# Side-chain replacements in a nanobody against (d)CMP kinase

The target was an alphaproteobacterial (d)CMP kinase, possibly a single domain of the protein. The site covered two helices, two strands and their adjoining loops.

Target sequence: MTNTYSTLLIFGTSHAGKSTLATRIGKDLGWPALSTDKMGRHPGRPWPSVRKQVAEFYSKLSEETIYWFLRVHHENMWPHLKDRISTASQSGSGCVIEGSALRPEFIAEMQLPRTLTVGLYASNAFLRQRMEAESLYSDQDEPTKQLIEKFIRRSLTDNDNIVEAATRYGLPLIDVSDPSFLGVEADRLVEKLRQ

Starting nanobody sequence: QWQLVESGGGLVQAGGSLRLSCTASGFTFSRYVMGWYRQTAGNEREWVAFILKYDRTFYADSVKGRFTISRDNAKNTVYLQMNSLKPEDTAVYYCAAQNLSYDAPETYWGQGTPVTVSS

All structures and effects on binding were a prediction model's estimates, presumably reasonable but never measured.

At the start, the binder's CDR2 lay along the target helix bearing Asp160, Val163, Glu164 and Thr167, and reached over to Asp175 and Ser177. CDR3 paired its backbone with the target strand at Leu173 and extended toward the helix bearing Glu185 and Lys192. Each new design was built from, and compared with, the best so far, called the working design.

## Leu100Thr/Tyr102His

The binder was altered by Leu100Thr/Tyr102His, and its predicted grip on the target loosened greatly. In CDR3, Leu100 had rested on target Thr167 and Gly170 and made the backbone hydrogen bond to Leu173. Tyr102 had covered the target's hydrophobic patch of Val118, Pro172, Ile174 and Leu189 while hydrogen-bonding to Glu185. The variant could not be placed reliably, perhaps because the smaller, more polar pair buried too little nonpolar surface.

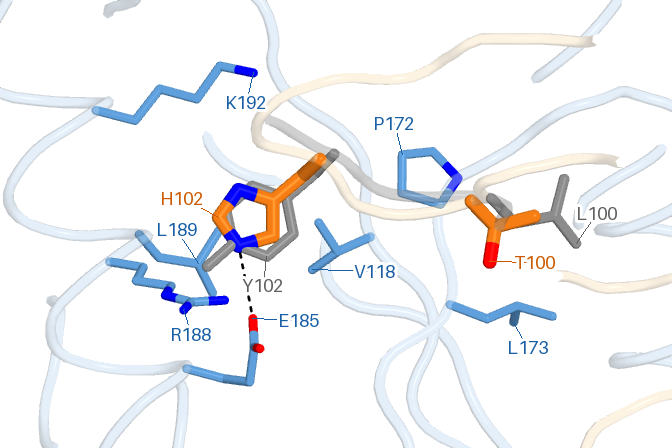
Leu100Thr/Tyr102His is shown near target Val118, Pro172, Leu173 and Glu185, with old side chains gray, new ones orange and target residues blue. Throughout, dashed lines are the polar contacts of just the one model drawn; a bond that most other predictions lack is treated as absent in the text.

## Tyr54Asn/Phe58Ile

The Tyr54Asn/Phe58Ile variant was predicted to be less able to bind. In CDR2, Tyr54 had lain against target Tyr121 and Ser123 and hydrogen-bonded to Asp175 and Ser177. The shorter asparagine found no lasting partner, and neighboring Lys53 lost its salt bridge to Asp175. Ile58 touched target Glu164 and Thr167 but gave up Asp160 and Val163.

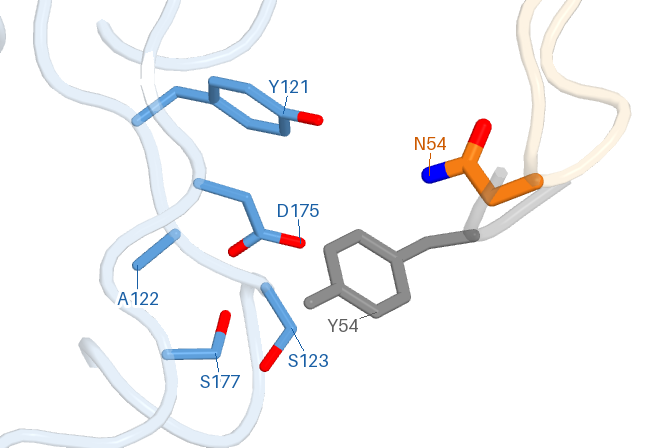
Tyr54Asn is shown with target Tyr121, Ser123, Asp175 and Ser177.

## Phe50Arg/Lys53Asp

For Phe50Arg/Lys53Asp, the modelled interface bound about as well as before, and the pair was not kept. In CDR2, Arg50 hydrogen-bonded to target Thr167 and leaned on Arg168 instead of Glu164. Asp53 forfeited the salt bridge to target Asp175, which binder Tyr54 also released. Gains and losses may have cancelled.

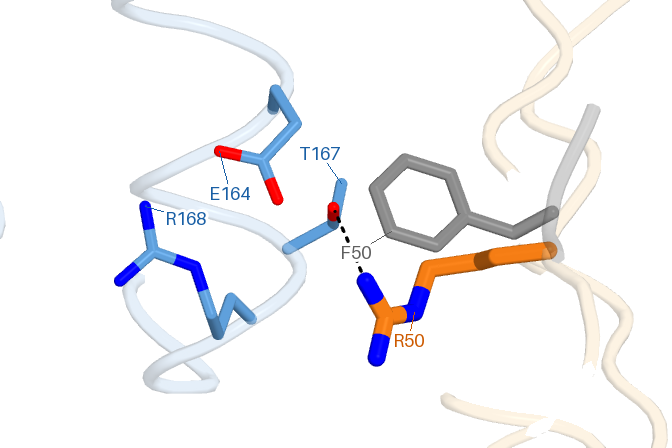
Phe50Arg is shown with target Glu164, Thr167 and Arg168.

## Gln98Lys/Asp103Leu

Once Gln98Lys/Asp103Leu was made, the predicted interaction strengthened, and this became the working design. In CDR3, Gln98 had only grazed target Thr167, whereas lysine hydrogen-bonded to the backbone of Thr167 and Arg168. Exposed carbonyls at the end of a helix generally suit a positive group. Leu103 gave up a salt bridge to target Lys192, while binder Tyr102 gained contact with Leu116. Neither replacement was tried alone, so the credit could not be divided.

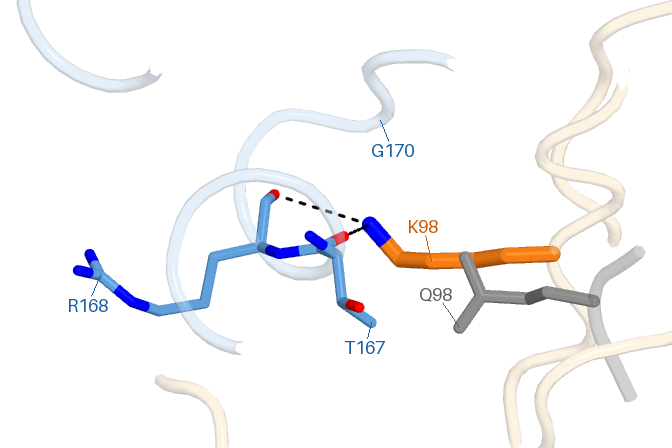
Gln98Lys is shown with target Thr167, Arg168 and Gly170.

## Arg56Met/Pro105Gln

Adding Arg56Met/Pro105Gln greatly tightened the predicted grip, and both replacements joined the working design. In CDR2, Arg56 had formed a salt bridge with target Asp160 and hydrogen bonds with Ala122 and Asn124. Methionine instead settled against Tyr121 and Val163, and binder Leu52 regained a contact with Val163 lost in the previous step. In CDR3, Gln105 reached target Pro172, where proline had held no partner. Covering nonpolar surface may have been worth more than polar bonds that compete with water.

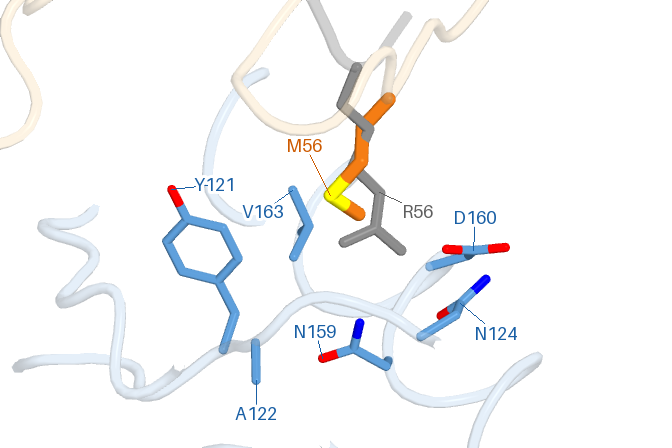
Arg56Met is shown with target Tyr121, Asn124, Asp160 and Val163.

## Leu52Phe/Phe58Leu

Leu52Phe/Phe58Leu was predicted to leave the nanobody far less able to bind. In CDR2, Phe52 kept target Val163 and added Tyr121, while Leu58 touched the same helix residues as the ring it replaced. Binder Tyr54 lost its hydrogen bond to Asp175, but the contacts hardly explained so large a drop.

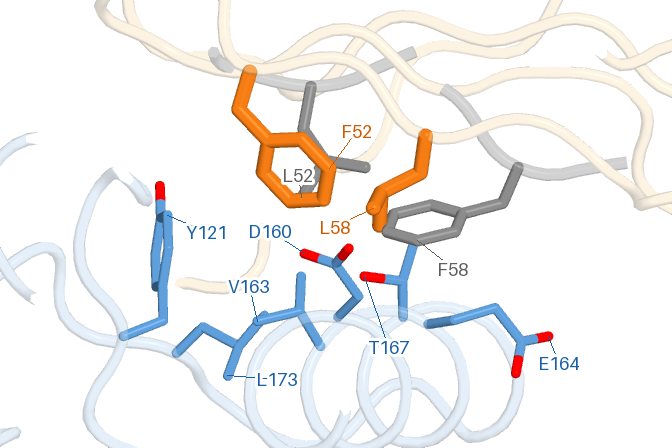
Leu52Phe/Phe58Leu is shown with target Tyr121, Asp160, Val163 and Glu164.

## Leu52Phe/Lys53Pro

With Leu52Phe/Lys53Pro, the modelled interface bound worse. Phe52 spread beyond target Val163 onto Tyr121, Thr167 and Leu173. However, proline removed the salt bridge to Asp175, and binder Tyr54 let go of Ser123 and Asp175. The added bulk or the stiffer backbone may have displaced the tip of CDR2.

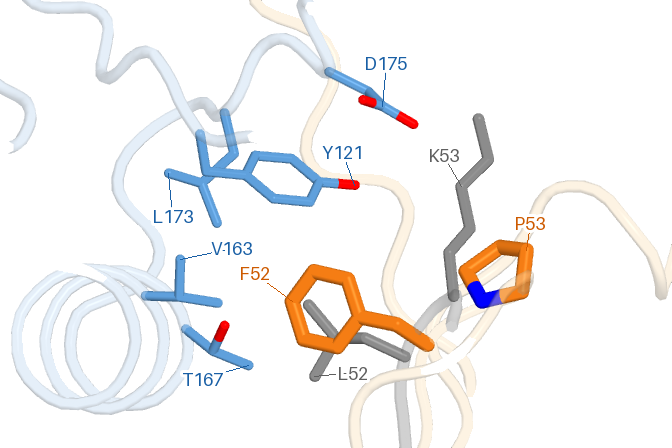
Leu52Phe/Lys53Pro is shown with target Tyr121, Val163, Leu173 and Asp175.

## Phe50Arg/Tyr54Met

After Phe50Arg/Tyr54Met, the computed interaction was severely undermined. Arg50 again hydrogen-bonded to target Thr167, but contact with Arg168 was lost both here and at binder Trp47. Met54 lay along target residues 121 to 123 and Asp175, with no hydroxyl to offer Asp175 or Ser177. Since Arg50 had been tolerated earlier, albeit in a different background, losing the tyrosine seemed the likelier cause.

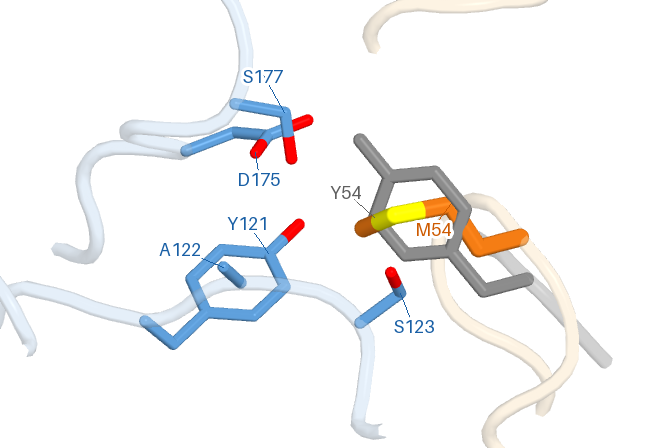
Tyr54Met is shown with target Tyr121, Ser123, Asp175 and Ser177.

## Phe58Leu/Ser101Asp

The binder was altered by Phe58Leu/Ser101Asp, which loosened its predicted grip sharply. In CDR3, Ser101 had just brushed target Pro172, and aspartate gained a salt bridge to Arg188. Leu58 kept target Val163 and Glu164 but lost Asp160. Both designs with Leu58 had now fared badly, suggesting that this helix face preferred a broad ring.

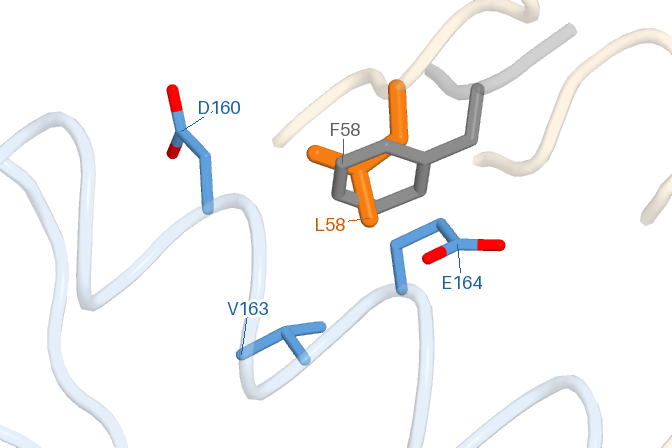
Phe58Leu is shown with target Asp160, Val163 and Glu164.

## Met56Arg/Gln105Arg

The Met56Arg/Gln105Arg variant was predicted to be much less able to bind. Arg56 recovered its salt bridge to target Asp160 at the expense of methionine's packing against Tyr121 and Val163. Arg105 stayed on target Pro172 and added a hydrogen bond to the Gly170 backbone. The new polar bonds apparently could not make up for the lost nonpolar contact.

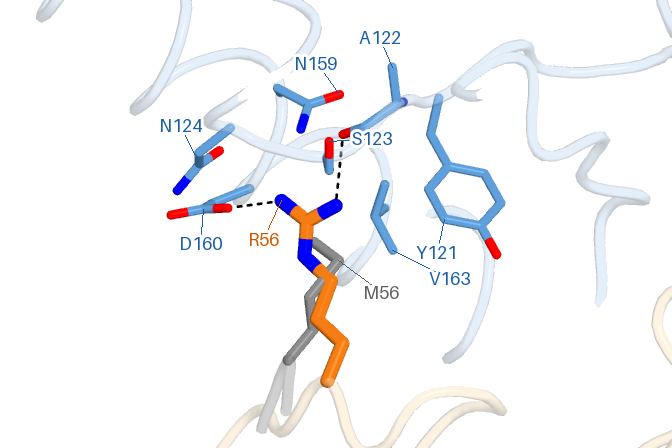
Met56Arg is shown with target Tyr121, Asp160 and Val163.

## Phe50Asp/Tyr102Pro

For Phe50Asp/Tyr102Pro, the modelled interface bound less well. Asp50 hydrogen-bonded to target Thr167 but lacked the ring's packing against Thr167 and Arg168. Pro102 still covered the target's hydrophobic patch, and its backbone bonded to Lys192, although Glu185 and Arg188 were released. Either loss could have accounted for the decline.

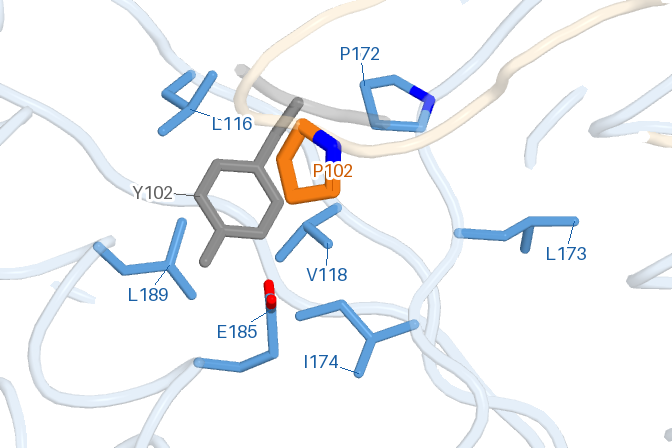
Tyr102Pro is shown with target Val118, Pro172, Ile174, Glu185 and Leu189.

## Phe50Thr/Gln105Tyr

Once Phe50Thr/Gln105Tyr was made, the predicted interaction weakened greatly. Thr50 held target Thr167 but no longer reached Arg168, and Tyr105 sat on Gly170 instead of Pro172. Binder Lys98 also stopped packing against Thr167. These modest shifts only partly explained the size of the loss.

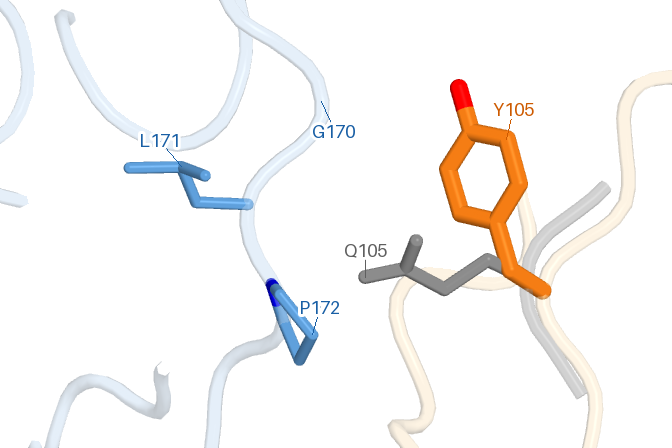
Gln105Tyr is shown with target Gly170, Leu171 and Pro172.

## Arg31Asn/Gln105Pro

Arg31Asn/Gln105Pro left the predicted grip about as it was, and the working design stayed unchanged. Position 31 in CDR1 made no persistent contact with either side chain. Restoring Pro105 removed its contact with target Pro172 at little apparent cost, which suggested that Met56 had supplied most of the gain from Arg56Met/Pro105Gln.

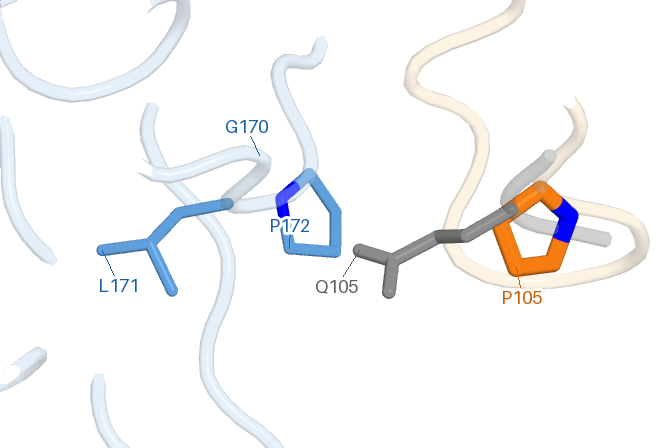
Gln105Pro is shown with target Gly170, Leu171 and Pro172.

## Leu100Tyr/Leu103Lys

Leu100Tyr/Leu103Lys was predicted to leave the nanobody far less able to bind. Tyr100 kept the backbone pairing with target Leu173 and hydrogen-bonded to the Thr167 backbone, but lost Gly170. Where Leu103 had merely skimmed target Lys192, lysine put a positive charge beside Arg188. Repulsion, a poorly fitting ring or both could have been responsible.

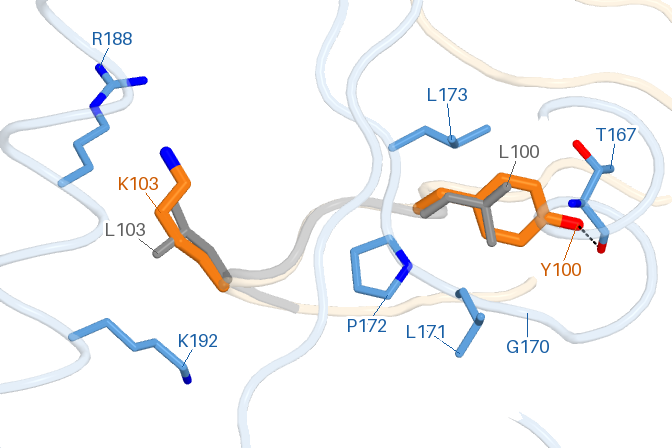
Leu100Tyr/Leu103Lys is shown with target Thr167, Gly170, Leu173, Arg188 and Lys192.

## Phe58Lys/Leu100Gln

With Phe58Lys/Leu100Gln, the modelled interface bound far worse. Lys58 touched target Asp160 and Glu164 without forming a salt bridge and left Val163, while binder Met56 slipped off Tyr121. Gln100 gained hydrogen bonds to target Thr167 and the Leu171 backbone but lost Gly170. Polar groups again seemed poor substitutes for hydrophobic packing.

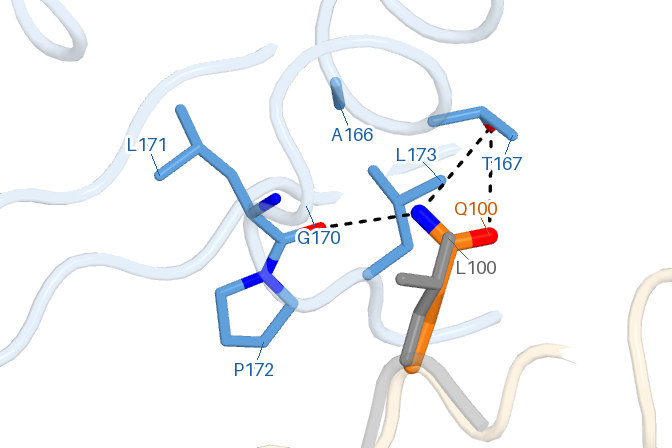
Leu100Gln is shown with target Thr167, Gly170, Leu171 and Leu173.

## Leu52Tyr/Tyr54Phe

After Leu52Tyr/Tyr54Phe, the computed interaction was greatly weakened. Tyr52 kept target Val163, reached Leu173 and hydrogen-bonded to Thr167. Phe54 preserved the packing against target Ser123 and Asp175 but lost the hydrogen bonds to Asp175 and Ser177. That pointed to the missing hydroxyl, although every design with a ring at binder position 52 had also lost ground.

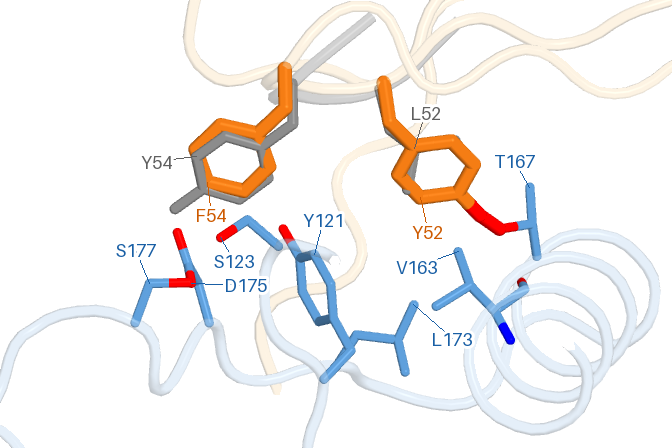
Leu52Tyr/Tyr54Phe is shown with target Ser123, Val163, Thr167, Asp175 and Ser177.

## Arg56Met/Gln98Lys/Asp103Leu/Pro105Gln

The best design overall carried these four replacements. Its interface was modelled with confidence, and it was predicted to bind far better than the starting nanobody.

Final sequence: QWQLVESGGGLVQAGGSLRLSCTASGFTFSRYVMGWYRQTAGNEREWVAFILKYDMTFYADSVKGRFTISRDNAKNTVYLQMNSLKPEDTAVYYCAAKNLSYLAQETYWGQGTPVTVSS

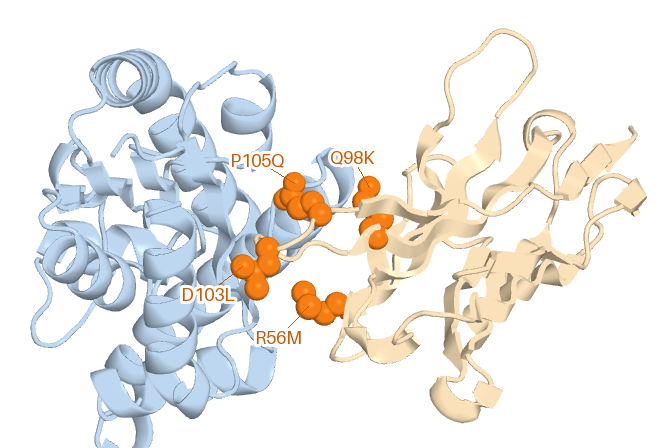
The final complex is shown with the target pale blue, the binder pale orange and the side chains that differ from the start as orange spheres.

In CDR2, the predictions favored hydrophobic cover for the target helix and nearby Tyr121: phenylalanine at 58, leucine at 52 and, above all, methionine at 56. Phe50 covered target Thr167 and Arg168, though arginine was tolerated there once. At the loop's tip, Tyr54 supplied both a ring and a hydroxyl for target Asp175 and Ser177, beside a less essential salt bridge from Lys53.

In CDR3, they favored Leu100 against target Thr167 and Gly170 with its backbone paired to Leu173, Tyr102 over the hydrophobic patch, and Lys98 together with Leu103. Position 105 accepted glutamine or proline.

Because replacements came in pairs, these preferences remained inferences. With that caution, the predictions argued against rings at binder position 52, losing the tyrosine at 54 or 102, arginine at 56, smaller or charged residues at 58, polar or bulkier ones at 100, and positive charge beside target Arg188. Extra hydrogen bonds and salt bridges generally did not repay the loss of well-fitted nonpolar contact.